# Nanobody design review: a RidA family protein from Pseudomonadota

Target, the RidA family protein: MDQTLYLSGQVGLIPGTQKLIPGGIAEETRQTMDNIRQVLSAYSYELNDVVKCTVFLNDMKDFPAFNEAYKRYFQSGHLPARSTVGVSGLAMNAKVEVECFAAK

Starting nanobody, numbered sequentially along its chain: QVQLQESGGGLVQAGDSLRLSCTTSGSTGRFLFMGWFRQAPGEEREFGASITITGITYYADSVKGRFTISRDNAKNTVYLQMNSLKAEDTAVYYCAAIRLRGGNLYYTSFYWGQGTQVTVSS

The predicted pose of the binder on its target:
């Protein structure tokens, strides 16, 4: 049986709180990706095991800054498949939400 | 059953330091993070600091620069080093272990210790 881990979408919540990290799209992207890494680690997965992510942006004008922060989390040649879409709003007025799944 | 036991509280003078400890037993692994919260009389319990499974730390603005959270996995223990204590830091300090529920941070389950009193006199 394939070992596939499906992660719920993550936003830039500060661990232990229900508050988004301040500082705008670059900080929210970093926090979102760090939160994904923590969830992966809790199930003995790592970012290199991620095969697909779907990105939801509240404002597509944020894409360049989002992308610069996002791509730092993956090695060249290990970028997962990605779809990025603009939405009319996200929970907690987040600027970004990222939903990934991983496979070993 | 997860059990959390705090220690290290007490009465100190403003400017002093204290180190709180929280030892976990009953279950390990699968906690996204551990943290310290505090509750002053008549107030709601508030976030102080957290440390993630990979060692990243976060602090409330009111304690940043003065408090340091750390962990010793060999001892199943999380610490809160509290320096430059102020009267405003007087509270019951609670250790928390937070487990993912439902696949995201909205649906986390908190396990709480019994709390340890920290009193800072001027």
């Amino acid at each position: 049986m394939d070992q596939t881990l499906y992660l719920s979408g993550q936003v830039g919540l500060i661990p232990g709180t229900q508050k988004l990290i301040p500082g705008g799209i670059a900080e929210e992207t970093r926090q979102t990706m760090d939160n994904i890494r923590q969830v992966l680690s809790a199930y003995s997965y790592e970012l290199n095991d991620v095969v697909k992510c779907t990105v939801f942006l509240n404002d597509m004008k944020d894409f360049p800054a989002f992308n610069e922060a996002y791509k730092r989390y993956f090695q060249s040649g290990h970028l997962p498949a990605r779809s990025t879409v603009g939405v009319s709003g996200l929970a907690m007025n987040a600027k970004v939400e990222v939903e990934c799944f991983a496979a070993k | 059953q997860v059990q959390l036991q705090e220690s290290g509280g007490g009465l100190v003078q403003a400017g002093d330091s204290l180190r709180l400890s929280c030892t976990t037993s009953g279950s390990t692994g699968r906690f996204l993070f551990m943290g310290w919260f505090r509750q002053a009389p008549g107030e709601e319990r508030e976030f102080g600091a957290s440390i993630t499974i990979t060692g990243i730390t976060y602090y409330a603005d009111s304690v940043k620069g003065r408090f340091t959270i750390s962990r010793d996995n060999a001892k199943n223990t999380v610490y809160l080093q509290m320096n430059s204590l102020k009267a405003e830091d007087t509270a019951v300090y609670y250790c928390a272990a937070i487990r993912l529920r439902g696949g995201n941070l909205y649906y986390t389950s908190f396990y709480w210790g019994q709390g340890t009193q920290v009193t800072v006199s001027s």

Nothing was tested at the bench; all structures and effects on binding are model predictions.

## CDR2 and the target helix

The first variant, S50R/T52I/Y58R/L105F, replaced three binder residues that hydrogen-bonded to the target: Ser50 to the Pro15 backbone, Thr52 to Gln38 and Tyr58 to Gln31. Binder Leu105 had rested against target Leu13 and Asn35. Following these changes, predicted binding was far weaker than for the starting design, which remained the baseline. No reliable pose emerged, though disturbing three polar contacts at once was a plausible cause.

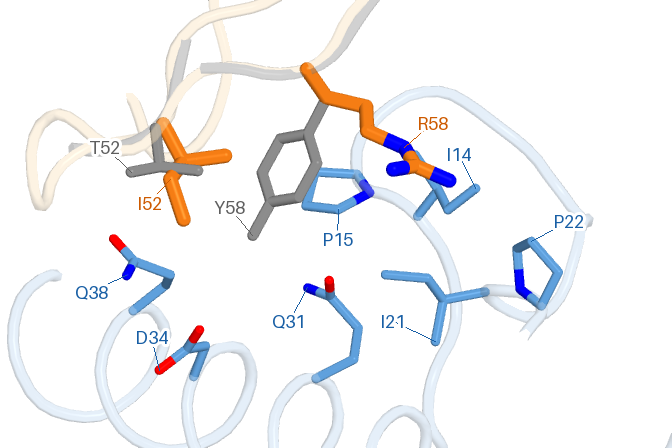
Y58R and T52I laid onto the earlier pose near target Pro15, Gln31 and Gln38, with old side chains gray, new ones orange and target residues blue. Here and below, any dashes link polar atoms that lie close in one sampled model; the text follows the consensus of the predictions, so the two can differ.

R30G/L32V/L100D changed residues lying along the target helix: binder Arg30 against Tyr43, Leu32 against Gln38 and Val39, and Leu100 against Val39 and Tyr43. The verdict was reduced predicted binding. Binder Gly30 only grazed the helix, Val32 kept just Val39, and Asp100 hydrogen-bonded to Tyr43 but left Val39. Smaller or charged groups probably covered this largely nonpolar patch less well.

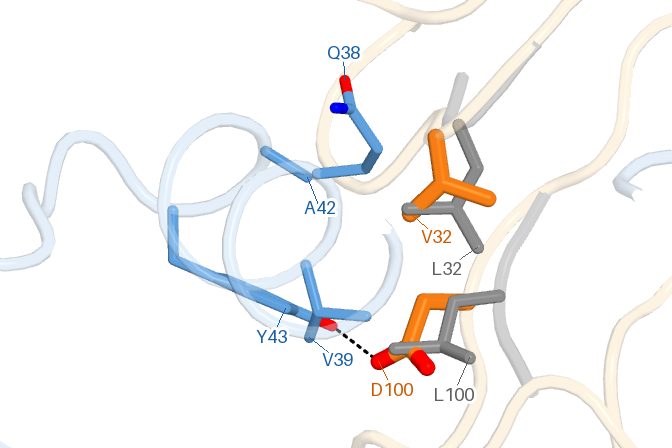
L32V and L100D beside target Gln38, Val39, Ala42 and Tyr43.

## CDR3 and the strand leading to target Ser8

The binder was altered by G103T/Y106R, where the Gly103 backbone had bonded to target Ser8 and Gln10, and Tyr106 had touched target Ala91 and Met92. Its modelled grip loosened. Binder Thr103 added contacts with target Leu7, Val39 and Tyr43, while Arg106 kept Met92 but lost Ala91. Contacts elsewhere were both gained and lost, leaving no clear explanation.

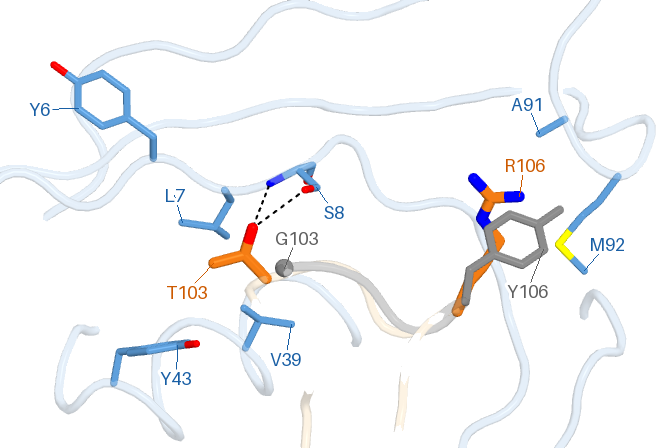
G103T and Y106R with target Leu7, Ser8, Tyr43, Ala91 and Met92.

I56S/G103T/N104S paired the same threonine with changes at binder Ile56, which had touched target Asp34, and Asn104, which had touched target Ser8. With these changes, the target was predicted to be bound better, and the variant became the baseline. Both serines made only faint contact, but Thr103 hydrogen-bonded to target Tyr6, Ser8 and Gln10 and nestled against Tyr6, Leu7 and Tyr43. Threonine's hydroxyl and methyl probably suited this mix of exposed backbone and nonpolar side chains, although its contribution was not isolated.

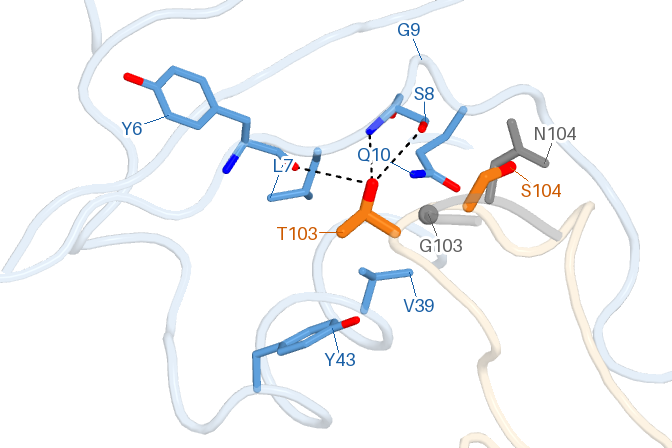
G103T and N104S along target Tyr6 to Gln10, with Tyr43 nearby.

F33Y/Y58N/L105S changed binder Phe33 and Tyr58, both against target Pro15, and Leu105, against target Asn35. The computed verdict was greatly reduced binding. The variant could not be placed with confidence; replacing a ring and a leucine with small polar groups may have removed too much nonpolar surface.

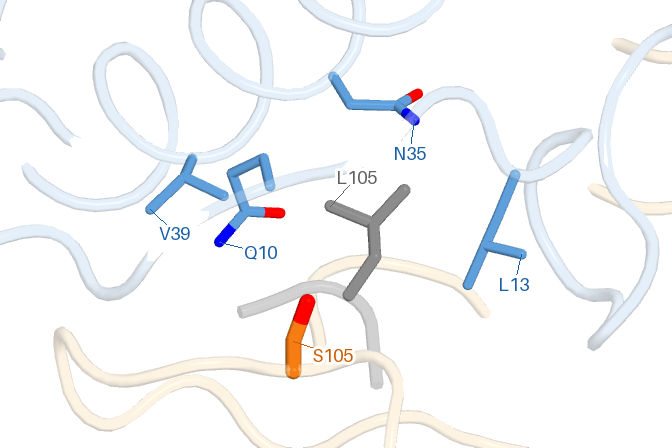
The site of L105S among target Gln10, Leu13, Asn35 and Val39.

S56V/L100V/L105F altered binder Ser56, which skimmed target Gln38, along with Leu100 on target Val39 and Tyr43 and Leu105 on target Asn35. The predicted grip became much looser. Binder Val56 remained peripheral, Val100 traded target Val39 for Ala42, and Phe105 spread across target Gln10, Pro15, Asn35 and Val39. Binder Thr103 also left target Tyr43, suggesting that the loop sat less well despite the ring's added contacts.

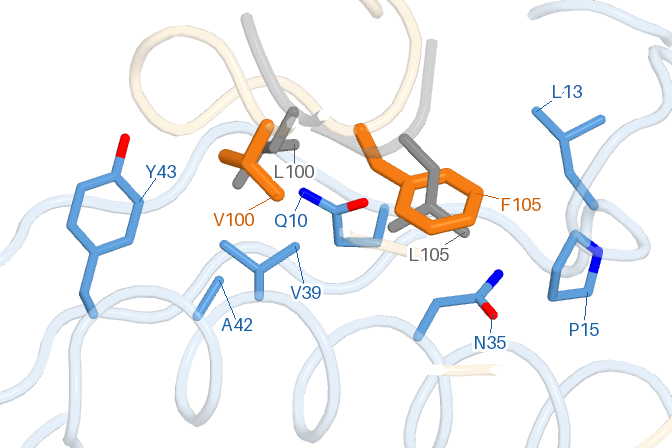
L105F and L100V near target Gln10, Asn35, Val39 and Tyr43.

T54Y/S56D/T103V/Y106L replaced binder Thr54, hydrogen-bonded to target Gln38, its neighbor Ser56, the strand-binding Thr103, and Tyr106, then against target Gln18. Afterward, the target was predicted to be bound less well than by the baseline. Binder Tyr54 lay against target Arg37 and Gln38, and Leu106 against target Leu13. Likely costs were that Val103 lacked the hydroxyl for target Tyr6 and Ser8, and that Asp56 brought a like charge near target Asp34.

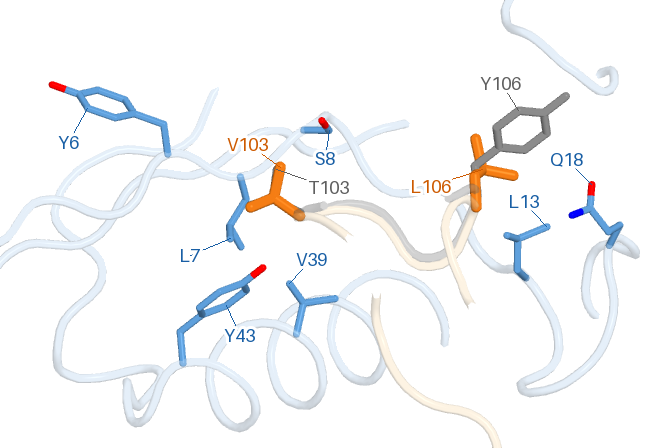
T103V and Y106L with target Tyr6, Ser8, Leu13 and Gln18.

R99K/G102P/Y106R changed binder Arg99, which had no lasting contact, Gly102, whose backbone bonded to target Tyr43, and Tyr106 on target Gln18. The verdict was a large drop in predicted binding. The pose moved, with Lys99 and Pro102 making no stable contact and Arg106 just brushing target Ser8. Proline, rigid and lacking an amide hydrogen, may have distorted the loop, since binder Thr103 lost contacts with target Tyr6 and Leu7.

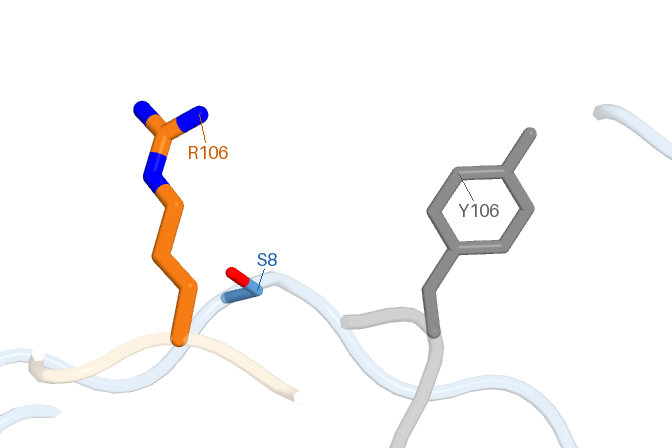
Y106R near target Ser8, with the old binder laid onto the new pose.

## The surface around target Gln38 and Val39

The binder was altered by L32I/L105V. Leu32 had by then only grazed the target helix, and Leu105 had touched target Asn35 while bonding through its backbone to Gln10. The modelled grip tightened greatly, making this the new baseline. Binder Ile32 settled against target Gln38 and Val39, while Val105 kept the earlier contacts and added target Leu13. These beta-branched side chains apparently fitted more closely, though neither could be credited alone.

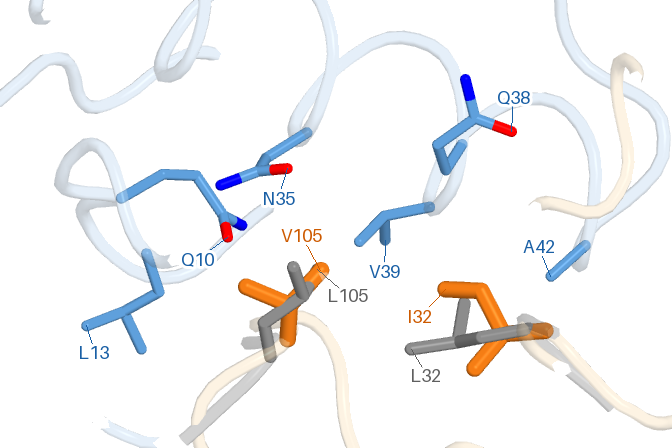
L105V and L32I with target Leu13, Asn35, Gln38 and Val39.

T54V/Y58F/L100I removed the hydroxyls with which binder Thr54 and Tyr58 bonded to target Gln38 and Gln31, and reshaped Leu100 on target Val39 and Tyr43. Following these changes, predicted binding fell far below the baseline. All three new side chains still met the target, but the hydrogen bonds were gone and binder Ile32 lost target Val39. The missing Gln31 bond or the altered branching at binder position 100 may have been responsible.

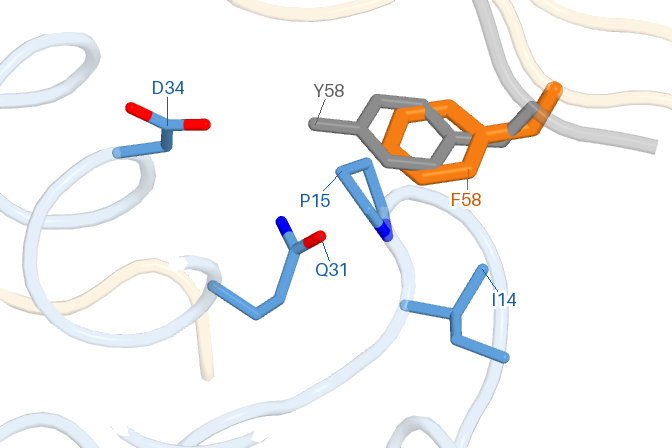
Y58F beside target Ile14, Pro15 and Gln31.

L100F/S104W/Y106I replaced the same leucine, the lightly engaged binder Ser104, and Tyr106, now against target Leu13 and Gln18. The computed verdict was sharply reduced binding. Binder Phe100 added target Ala42, but Trp104 hardly reached target Ser8 and Ile106 held no contact. Binder Ile32 came off the helix, perhaps crowded out by the ring at position 100.

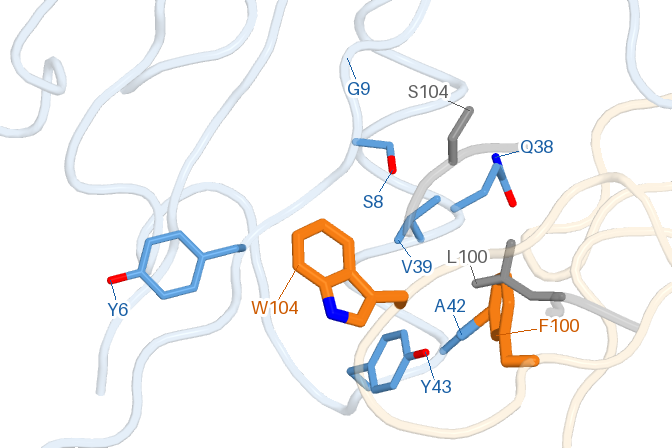
L100F and S104W near target Ser8, Val39, Ala42 and Tyr43.

T52A/G102S altered binder Thr52, which touched target Pro15 and bonded to Gln38, and Gly102, bonded to target Tyr43. The expected grip was greatly loosened. Ser102 kept the backbone bond, whereas Ala52 retained only a nonpolar contact with target Gln38. Binder Ile53 and Thr54 also lost their bonds to that glutamine, suggesting that Thr52 helped seat CDR2.

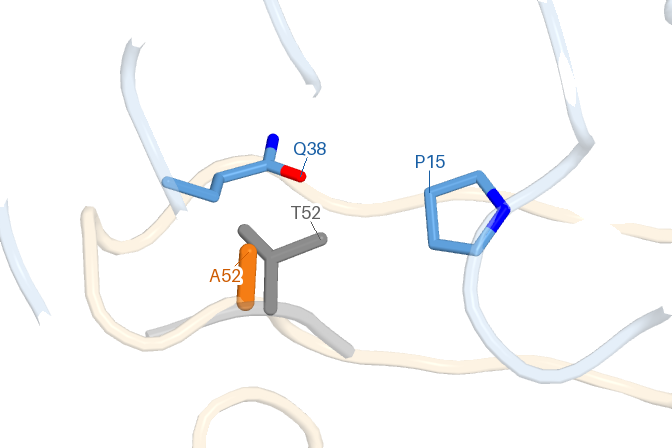
T52A between target Pro15 and Gln38.

## The target loop around Pro15 and the interface rim

G29F/T54I/Y106R/F110Y changed binder Gly29, which had no stable contact, Thr54 on target Gln38, Tyr106 on target Leu13 and Gln18, and Phe110 on target Gly16. With these changes, the target was predicted to be bound better, and all four entered the baseline. Phe29 stayed unengaged, Ile54 lay against target Arg37 and Gln38, Arg106 reached target Leu13 and Met92, and Tyr110 hydrogen-bonded to the target Gly16 backbone. Together, the additions apparently outweighed the loss of CDR2's hydrogen bonds to target Gln38.

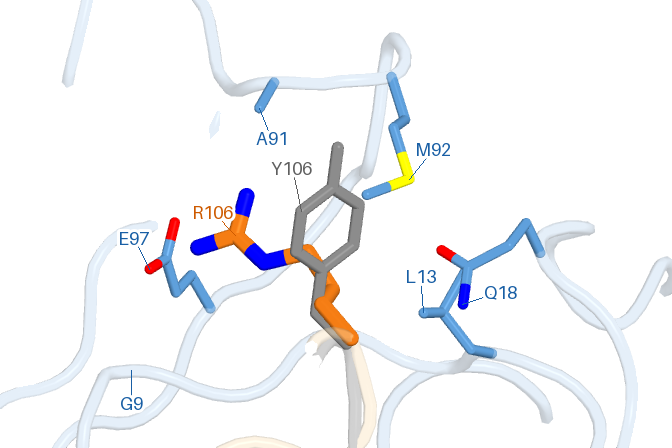
Y106R among target Leu13, Gln18, Met92 and Glu97.

F33M/T52S/G102R replaced binder Phe33 and Thr52, each spanning target Pro15 and Gln38, and Gly102 at target Tyr43. The verdict was much weaker predicted binding. In a shifted pose, Arg102 reached target Leu5, Tyr6 and Ser8, but Met33 kept only Pro15 and Ser52 only Gln38. Binder Ile32 left the helix, so the strand contacts probably came at the expense of the central fit.

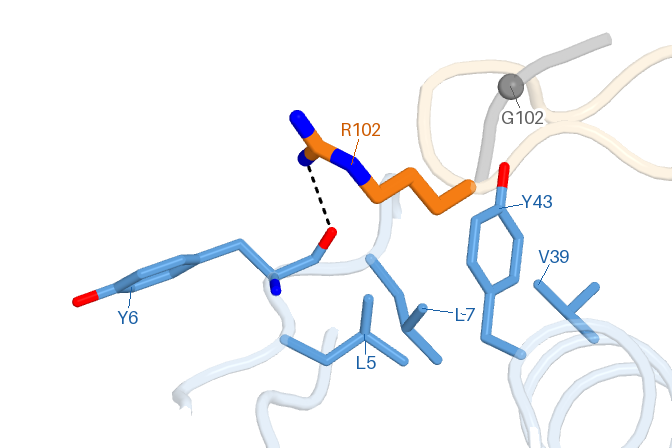
G102R beside target Leu5, Tyr6, Leu7 and Tyr43.

The binder was altered by R30S/I32V/S50Y. Arg30 and Ser50 had bonded to the target backbone at Ser41 and Pro15, respectively, and Ile32 had covered target Gln38 and Val39. The modelled grip slackened greatly. Tyr50 bonded to target Pro15 and Gly16, but Ser30 lost contact and Val32 only skimmed the helix. Gains on the loop seemingly could not repay losses on the helix.

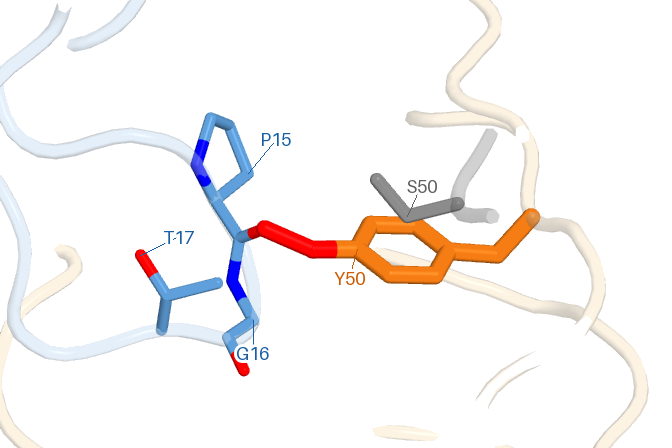
S50Y against target Pro15, Gly16 and Thr17.

I98Y/L100V changed binder Ile98, in faint contact with target Gly16, and Leu100 on target Val39 and Tyr43. Following this pair, predicted binding was weaker than the baseline's. Tyr98 bonded to the target Gly16 backbone, but binder Tyr110 lost its own bond there, so probably little was gained. Val100 again fell short of target Val39, and binder Thr103 again left target Tyr43.

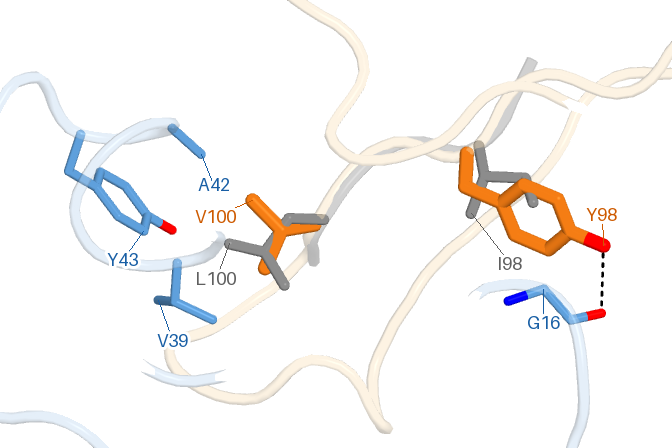
L100V and I98Y with target Gly16, Val39 and Tyr43.

F33N/Y58H replaced binder Phe33, on target Pro15 and Gln38, and Tyr58, on target Ile14, Pro15 and Gln31. The computed verdict was a large loss of binding. Asn33 bonded to target Gln38 but left Pro15, His58 kept the bond to target Gln31 with less packing, and binder Arg30 and Ile32 lost their helix contacts. Hydrogen bonds apparently could not substitute for the larger rings.

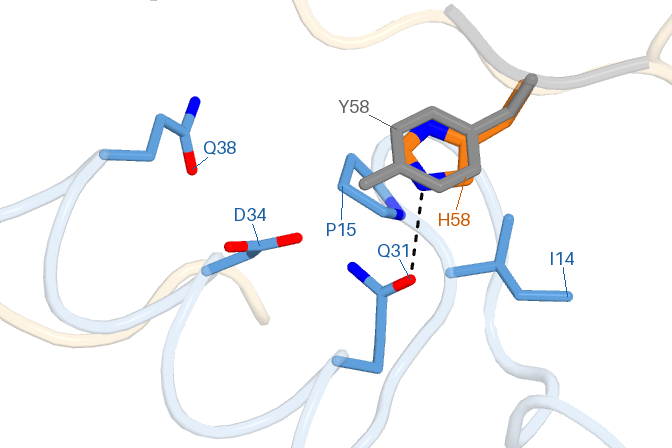
Y58H near target Ile14, Pro15 and Gln31.

I54T/Y58N reverted binder Ile54, which lay against target Arg37 and Gln38, and shortened Tyr58, which reached target Gln31. The predicted grip became far looser. Thr54 regained its bonds to target Gln38, but Asn58 lost Gln31 and scarcely met Ile14 and Pro15. Because Thr54 had served in earlier baselines, losing the tyrosine was the likelier cause.

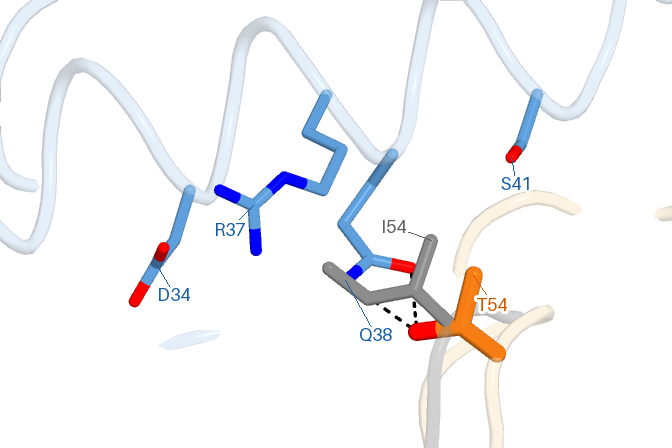
I54T beside target Asp34, Arg37, Gln38 and Ser41.

## The whole interface

The best design carried G29F/L32I/T54I/I56S/G103T/N104S/L105V/Y106R/F110Y. It had a confidently modelled interface and was predicted to bind far better than the starting nanobody.

Final sequence: QVQLQESGGGLVQAGDSLRLSCTTSGSTFRFIFMGWFRQAPGEEREFGASITIIGSTYYADSVKGRFTISRDNAKNTVYLQMNSLKAEDTAVYYCAAIRLRGTSVRYTSYYWGQGTQVTVSS

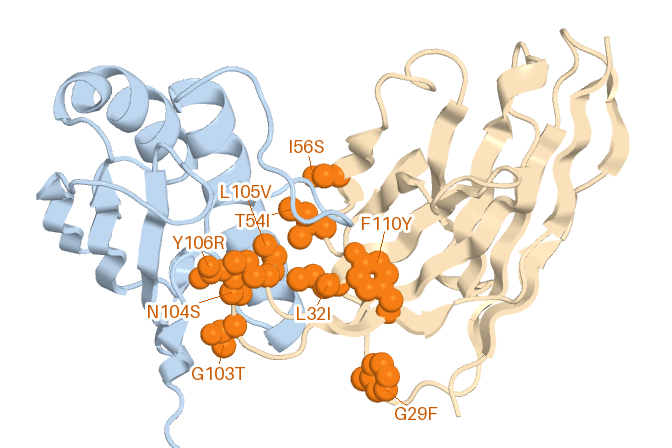
The final complex, with the target pale blue, the binder pale orange and side chains that differ from the start as orange spheres.

The predictions favored a binder that held the target's helix, loop and strand together. On the helix, they favored closely fitted aliphatic side chains: binder Ile32 against target Gln38 and Val39, Leu100 against Val39 and Tyr43, and Val105 between Asn35 and Leu13. Around target Pro15, they favored keeping binder Phe33, Ser50, Thr52 and Tyr58, whose ring and hydroxyl both engaged the target. At the strand, binder Gly102 and Thr103 supplied flexibility and hydrogen bonds. Binder Ile54, Arg106 and Tyr110 were favored as part of a group, and Arg106 also appeared in weaker variants.

The predictions disfavored variants that replaced binder Tyr58 or Gly102, shortened position 32 or 52, reshaped Leu100, put phenylalanine or serine at 105, or placed an acid near target Asp34. Every variant combined changes, so these preferences remain inferences. Large side chains often gained local contacts while other residues lost theirs, and the predictions generally favored preserving the existing fit.